# Fitting a nanobody to an acidic face of a DUF1871 protein

A phenylalanine juts from a helix of this Peribacillus DUF1871 family protein, beside a stretch rich in glutamates. Our nanobody is modelled against that surface. All structures and binding outcomes here come from computation, not measurement.

Target: MAEDLYSQVQKLLENWDPFEVGADGYETEIAECMQAIYEVDSVEELSAKIINIYEFSFGEVIKIEDAKKIAAEILLLKEQSSCS

Starting nanobody: QVQLQESGGGLVQAGGSLRLSCAASGTIDGRFADGWYRQAPGKERELVAGINSSGTIRYADSVKGRFTISRDNAKNTVYLQMNSLKPEDTAVYYCAVMLRYGWGRGRRYTYWGQGTQVTVSS

Predicted starting complex, target first:
């Protein structure tokens, strides 16, 4: 079964698990990240939003290099989903 | 184990107001953040407003200036005051409570309410 962009990004973020709380511990962060990817198109902008989203609900700051890596992976998925 | 009871939804004319409540009961130790999310038919669930234990408040751009989130710690209740309602605010609104007990697997829980329908007629 082909997966839509939301499902692909959801799996990516669940597997990322940056605070080691388990795959099902990020429902609100994933929903907010999905809003963010339609607002911005750069690794720098998306990584900044990711840092803010996770800091809001976890109280911890993700390292910028880790946020940039995951942001780049998300943007690659977004670009691939626009190719038909 | 947390039980969430949402109330305050309903049908309202555009320009009107509603106040949603989310009362939490059960074991709420480790409560770190609260949020209101909404989902319209055919759309993904989206953030409306959030408040965390540091006192930080966040709103979706589409509701800024119209909606206000607040929390009454004595009643373990989070409120969403919705003013100047528009038909595009029509959705099922969910409250979420995020508990954190420490580091490691199984130390973070997110609890969701059952949802309350908000319908804004033109």
């Amino acid at each position: 079964m082909a997966e839509d962009l939301y499902s692909q990004v959801q799996k990516l973020l669940e597997n990322w698990d940056p605070f080691e709380v388990g795959a099902d511990g990020y429902e609100t962060e994933i929903a907010e990240c999905m809003q963010a990817i339609y607002e911005v198109d750069s690794v720098e902008e998306l990584s900044a939003k990711i840092i803010n989203i996770y800091e809001f609900s976890f109280g911890e700051v993700i390292k910028i290099e880790d946020a940039k890596k995951i942001a780049a992976e998300i943007l690659l998925l977004k670009e691939q989903s626009s190719c038909s | 184990q947390v039980q969430l009871q949402e109330s305050g939804g309903g049908l309202v004319q555009a320009g009107g107001s509603l106040r949603l409540s989310c009362a939490a009961s059960g074991t709420i130790d480790g409560r770190f953040a609260d949020g209101w999310y909404r989902q319209a038919p055919g759309k993904e669930r989206e953030l409306v407003a959030g408040i965390n234990s540091s006192g930080t408040i966040r709103y979706a751009d589409s509701v800024k200036g119209r909606f206000t989130i607040s929390r009454d710690n004595a009643k373990n209740t989070v409120y969403l005051q919705m003013n100047s309602l528009k038909p595009e605010d029509t959705a099922v609104y969910y409250c979420a409570v995020m508990l954190r007990y420490g580091w490691g697997r199984g130390r973070r829980y997110t609890y969701w309410g059952q949802g309350t329908q908000v319908t804004v007629s033109s």

Numbering runs sequentially along each chain, without an antibody scheme, and mutations are always in the binder.

That phenylalanine is target F56, initially surrounded by binder A33, N52, T56 and R58. The binder's framework lies against target E27, T28, E32 and Q35, while CDR3 reaches toward target V21 and E60. Each variant is built on the current lead and compared with it.

## 1. G50->A/G104->N

This variant ranks worse than the start. G50 in CDR2 only grazes target F56, and G104 in CDR3 brushes target F19 and E20. Either glycine may provide clearance or flexibility, but the new complex is too uncertain to tell.

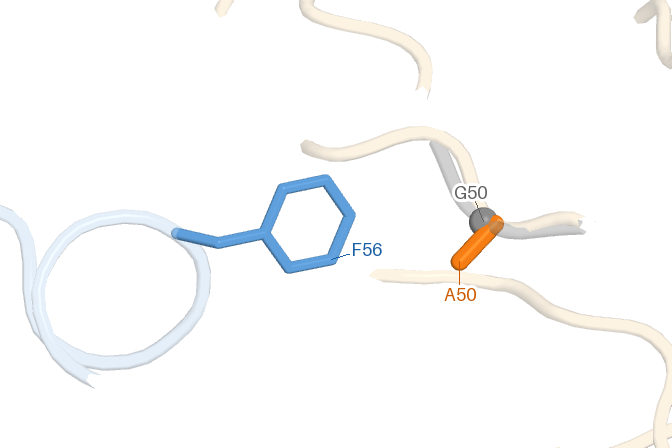
G50->A beside target F56, with the old side chain gray, the new one orange and target residues blue. In every panel, a dashed line is a polar contact in that particular model; the text follows the consensus of the predictions, so the two can differ.

## 2. F32->N/R108->T

Computed binding stays about level. In CDR1, N32 gives up the phenylalanine's packing on target S57, F58 and G59. In CDR3, T108 keeps target V21 but loses G25, F58 and the salt bridge to E29. Binder M98 shifts from target T28 to S57 and F58, and binder T110 settles on target E27, perhaps compensating. The start remains the lead.

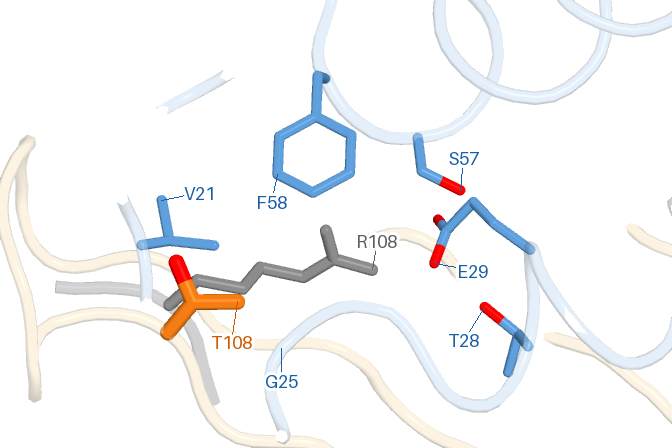
R108->T with target V21, G25, T28, E29, S57 and F58.

## 3. R58->F/R100->K

The predicted effect is strongly negative. R58 in CDR2 pairs with target E32 and packs on F56, while R100 in CDR3 hydrogen-bonds to the target F58 backbone. Phenylalanine cannot form that salt bridge, and lysine has less reach, but no reliable pose shows which matters.

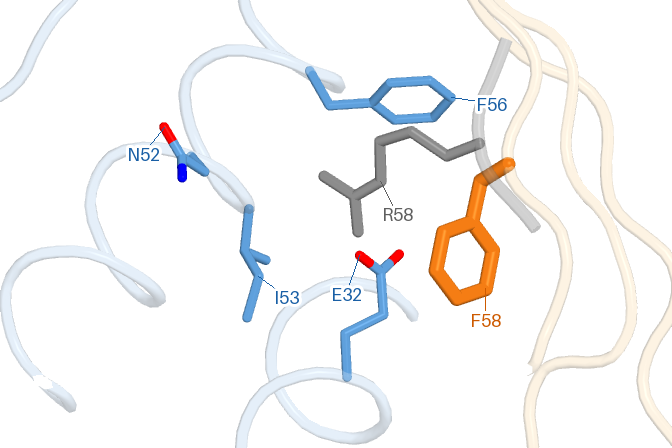
R58->F with target E32, N52, I53 and F56.

## 4. F32->Y/M98->W

These mutations are expected to hurt. Both enlarge residues already in contact: F32 with target S57 through G59, and M98, in CDR3, with target T28. Crowding is plausible, though the model cannot place this variant with confidence.

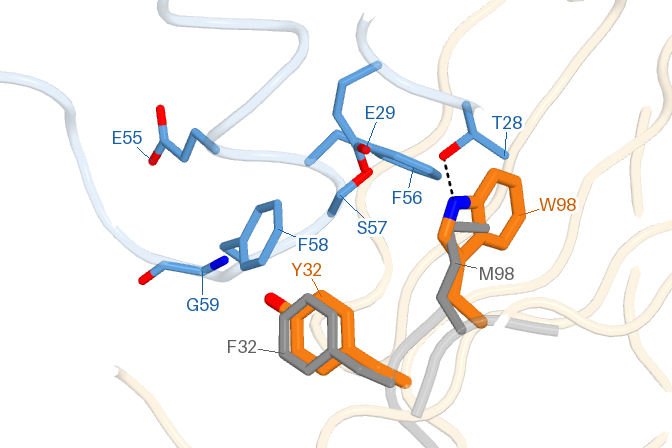
F32->Y/M98->W with target T28, E29 and E55 through G59.

## 5. G50->R/A96->S

Computed binding goes down sharply. G50 and A96, at the base of CDR3, sit just at the edge of target F56 and T28, respectively. An acidic surface might seem to invite arginine, yet no dependable pose emerges, perhaps because position 50 lacks room.

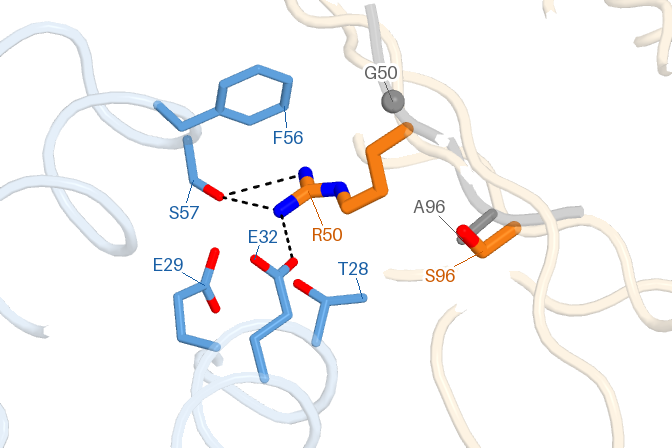
G50->R/A96->S with target T28, E29, E32, F56 and S57.

## 6. A33->K/M98->K

The pair is predicted to stabilize the complex and becomes the current lead. K33 in CDR1 keeps alanine's packing on target F56 and S57, adding hydrogen bonds to T28 and S57 and salt bridges to E29 and E32. K98 trades methionine's contact with target T28 for a salt bridge to E29, a hydrogen bond to the G25 backbone and packing on S57 and F58.

Lysine seems well suited here: its hydrocarbon stem packs while its amine reaches the acids. Binder R58 and R108 lose their bridges to target E32 and E29, so the lysines effectively take over those partners. Their separate contributions are unknown.

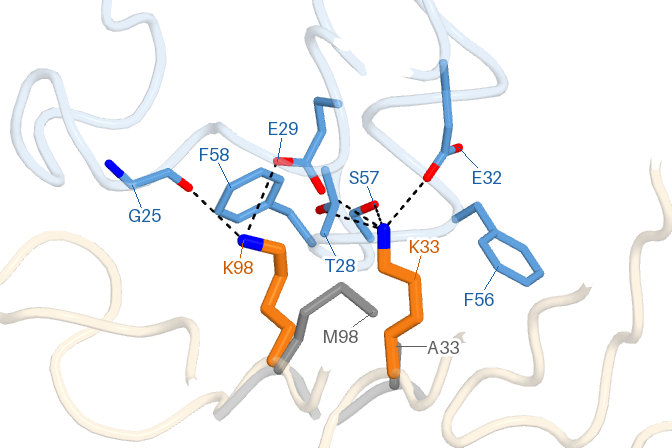
A33->K/M98->K with target G25, T28, E29, E32 and F56 through F58.

## 7. F32->T/G50->L/G106->R

Against the new lead, this ranks worse. L50 packs on target F56, and R106 in CDR3 gains a hydrogen bond to the target F19 backbone and packing on V21. However, T32 retains only a glancing contact with target S57, binder K98 leaves target F58, and framework E46 stops packing on target Q35. The losses apparently outweigh the gains.

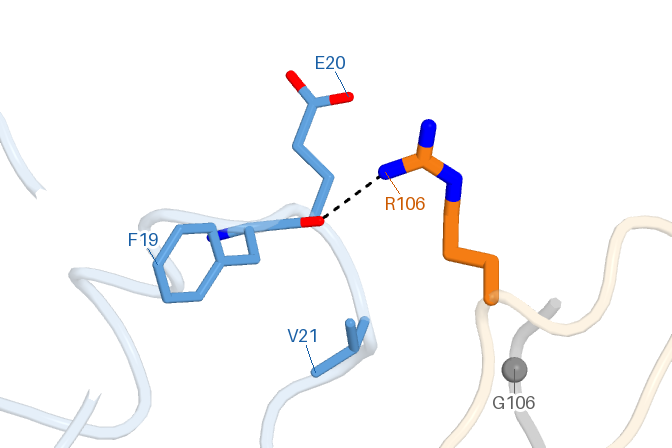
G106->R with target F19, E20 and V21, the old binder laid onto the new pose.

## 8. I51->D/A96->K/Y109->T

This combination is expected to hurt badly, and its pose is unresolved. Y109 in CDR3 had packed on target V21, which a small threonine may not reach. I51 in CDR2 and A96 hardly meet the target; such positions usually support the nanobody's own fold, where charges could be disruptive.

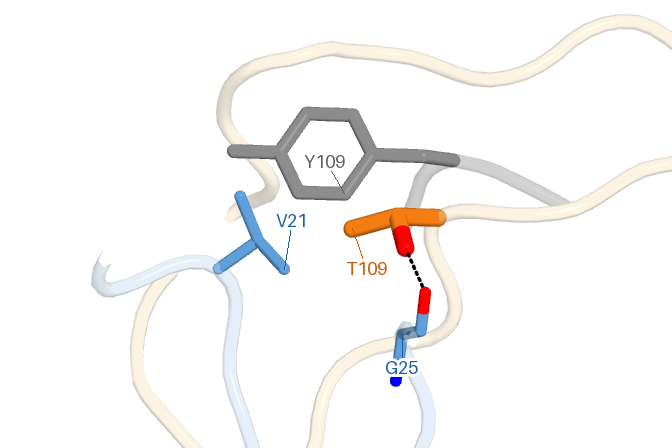
Y109->T with target V21 and G25.

## 9. R107->K/T110->Y

The ranking is essentially unchanged, so the lead stands. In CDR3, K107 loses arginine's marginal contact with target V21. Y110 goes far beyond threonine, packing along target G25 through T28 and hydrogen-bonding to the G25 through E27 backbone and to E29. Binder R100 also regains its bond to the target F58 backbone. But binder K98 loses its salt bridge to target E29, which may cancel those gains.

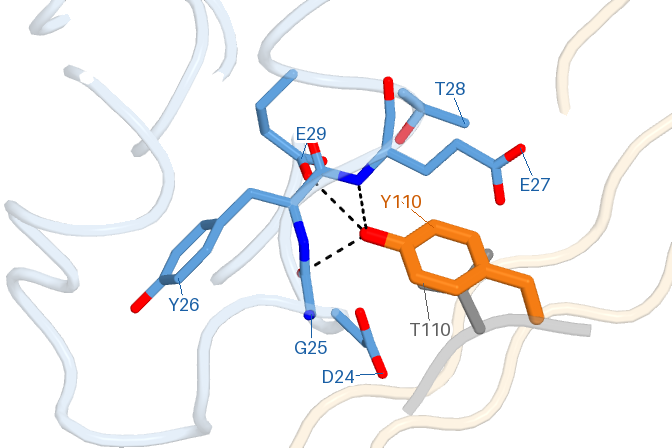
T110->Y with target D24 through E29.

## 10. G50->Y/R58->Y

The double mutation is predicted to destabilize the complex substantially. G50 skirts target F56 and R58 packs against it. Aromatic stacking sounds attractive, but these rings may not fit together, and the model offers no trustworthy arrangement.

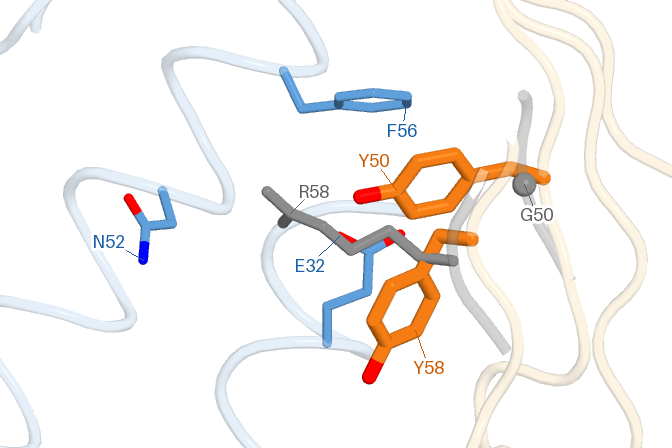
G50->Y/R58->Y with target E32, N52 and F56.

## 11. K33->R/A96->H/W103->V

This variant ranks far worse, with no convincing pose. W103 in CDR3 has no persistent target contact in the lead. Suspicion falls more on replacing K33, which ties together target T28, E29, E32 and S57, or on enlarging A96 near target T28.

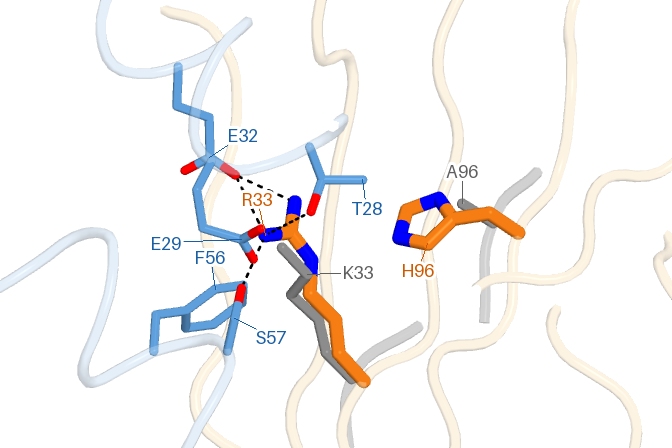
K33->R/A96->H with target T28, E29, E32, F56 and S57.

## 12. K33->R/W103->G

Computed binding goes down. R33 keeps the contacts with target E32, F56 and S57 but loses T28 and E29. Position 103 stays off the target before and after. This suggests that lysine's compact amine fits better than arginine's broad guanidinium, although glycine could also loosen CDR3.

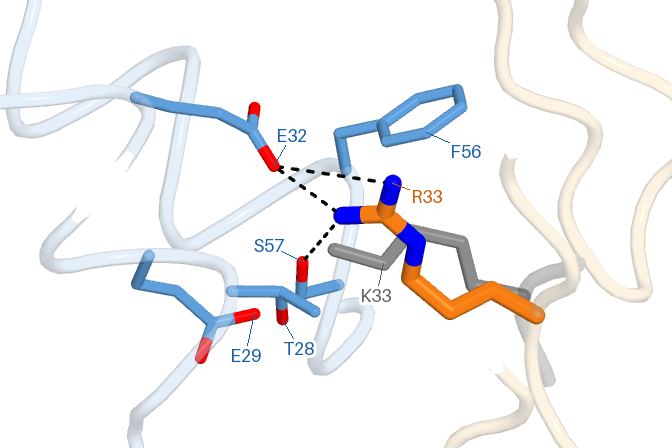
K33->R with target T28, E29, E32, F56 and S57.

## 13. F32->Q/R58->L/T110->D

The predicted effect is strongly positive, making this the current lead. Q32 replaces packing on target S57 and F58 with a hydrogen bond to the S57 backbone. L58 keeps packing on target F56, shedding a charge that had already lost its salt bridge. D110, where threonine made only light contact, packs on target E27 and T28 and hydrogen-bonds to their backbone. Binder E44 and R108 also gain packing on target Y38 and G25, respectively.

An aspartate near target E29 should be repulsive. It probably accepts bonds from backbone amides at the start of the helix, with binder K98 softening the charge. No variant separates these three mutations.

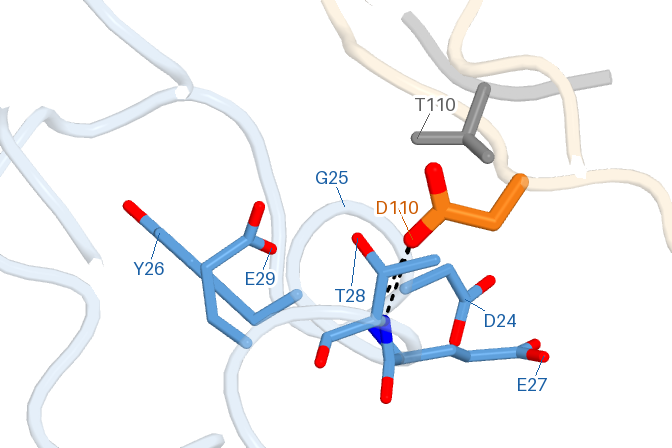
T110->D with target D24 through E29.

## 14. N52->R/G106->A

Here computed binding drops steeply. R52 in CDR2 preserves asparagine's packing and backbone hydrogen bond at target F56, while A106 loses a faint contact with target E20 and V21. Binder W103 gains target E20, but binder Q32, E44 and T56 lose target S57, Y38 and F56, respectively. The longer arginine may be displacing its neighbours.

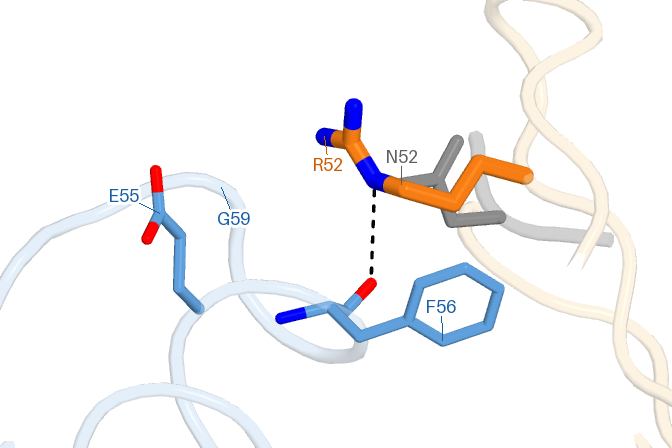
N52->R with target E55, F56 and G59.

## 15. Q32->Y/R107->K/D110->H

The result ranks much worse. Y32 packs along target F56 through G59 but loses the S57 backbone bond. H110 rests on target G25, abandoning E27 and T28, and K107 drifts off V21 and G22. Binder Y101 gains target F19 and F58, while binder R105, R108 and E44 lose their contacts with target E60, V21 and Y38, respectively. Extra aromatic packing seems a poor exchange for the polar anchors.

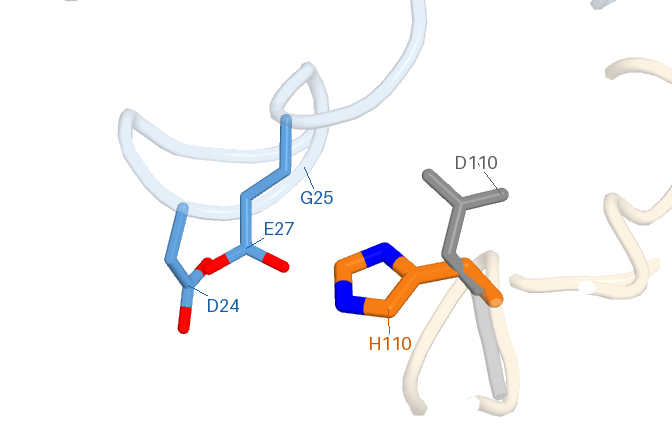
D110->H with target D24, G25 and E27, the old binder laid onto the new pose.

## 16. G50->L/G106->Y/R107->I

A large predicted destabilization follows. L50 again packs on target F56, but Y106 merely brushes V21 and I107 has no lasting contact. Binder Q32 loses its bond to target S57 and binder R108 its packing on target G25. New contacts from binder K98 to target S57 and binder D110 to target T28 apparently do not compensate.

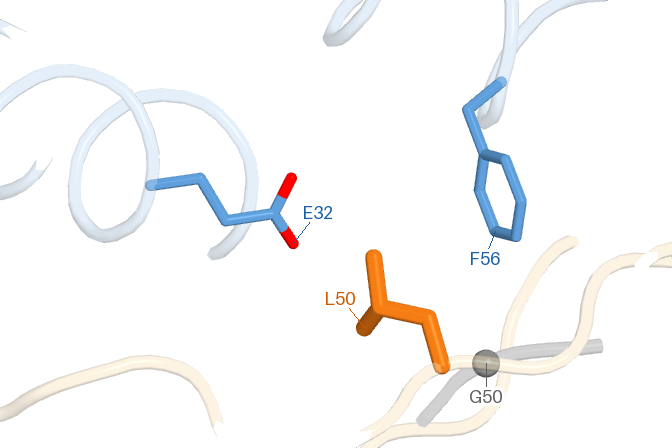
G50->L with target E32 and F56.

## The resulting design

Variant 13 is the best overall, carrying F32->Q/A33->K/R58->L/M98->K/T110->D. It ranks far better than the start, with a confidently predicted interface.

Final nanobody: QVQLQESGGGLVQAGGSLRLSCAASGTIDGRQKDGWYRQAPGKERELVAGINSSGTILYADSVKGRFTISRDNAKNTVYLQMNSLKPEDTAVYYCAVKLRYGWGRGRRYDYWGQGTQVTVSS

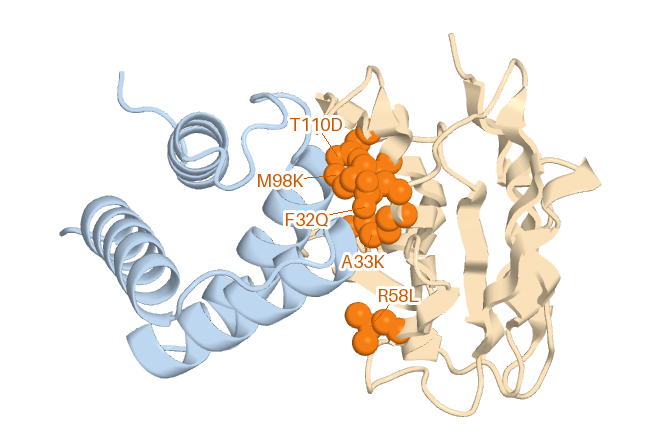
The final complex, with the target pale blue, the binder pale orange and side chains that differ from the start as orange spheres.

## What this target wants

The predictions favor lysines at binder 33 and 98, reaching target E29 and, from 33, E32. They favor polar groups that meet exposed backbone: Q32 at target S57, and D110 at target E27 and T28. Around target F56, the preferred arrangement is the moderately sized N52, T56 and L58. Framework Y37, E46, L47 and W112 hold the target helix from E27 to Q35, while binder R105 and R108 engage target E60 and the V21 loop, though the run says little about what these positions require.

Every variant replacing G50 or A96 ranks worse, as do those with aromatics at 58, tyrosine at 32, or arginine at 33 or 52. These always come with other mutations, so treat them as cautions. Overall, the predictions favor well-placed charges and backbone hydrogen bonds over added bulk.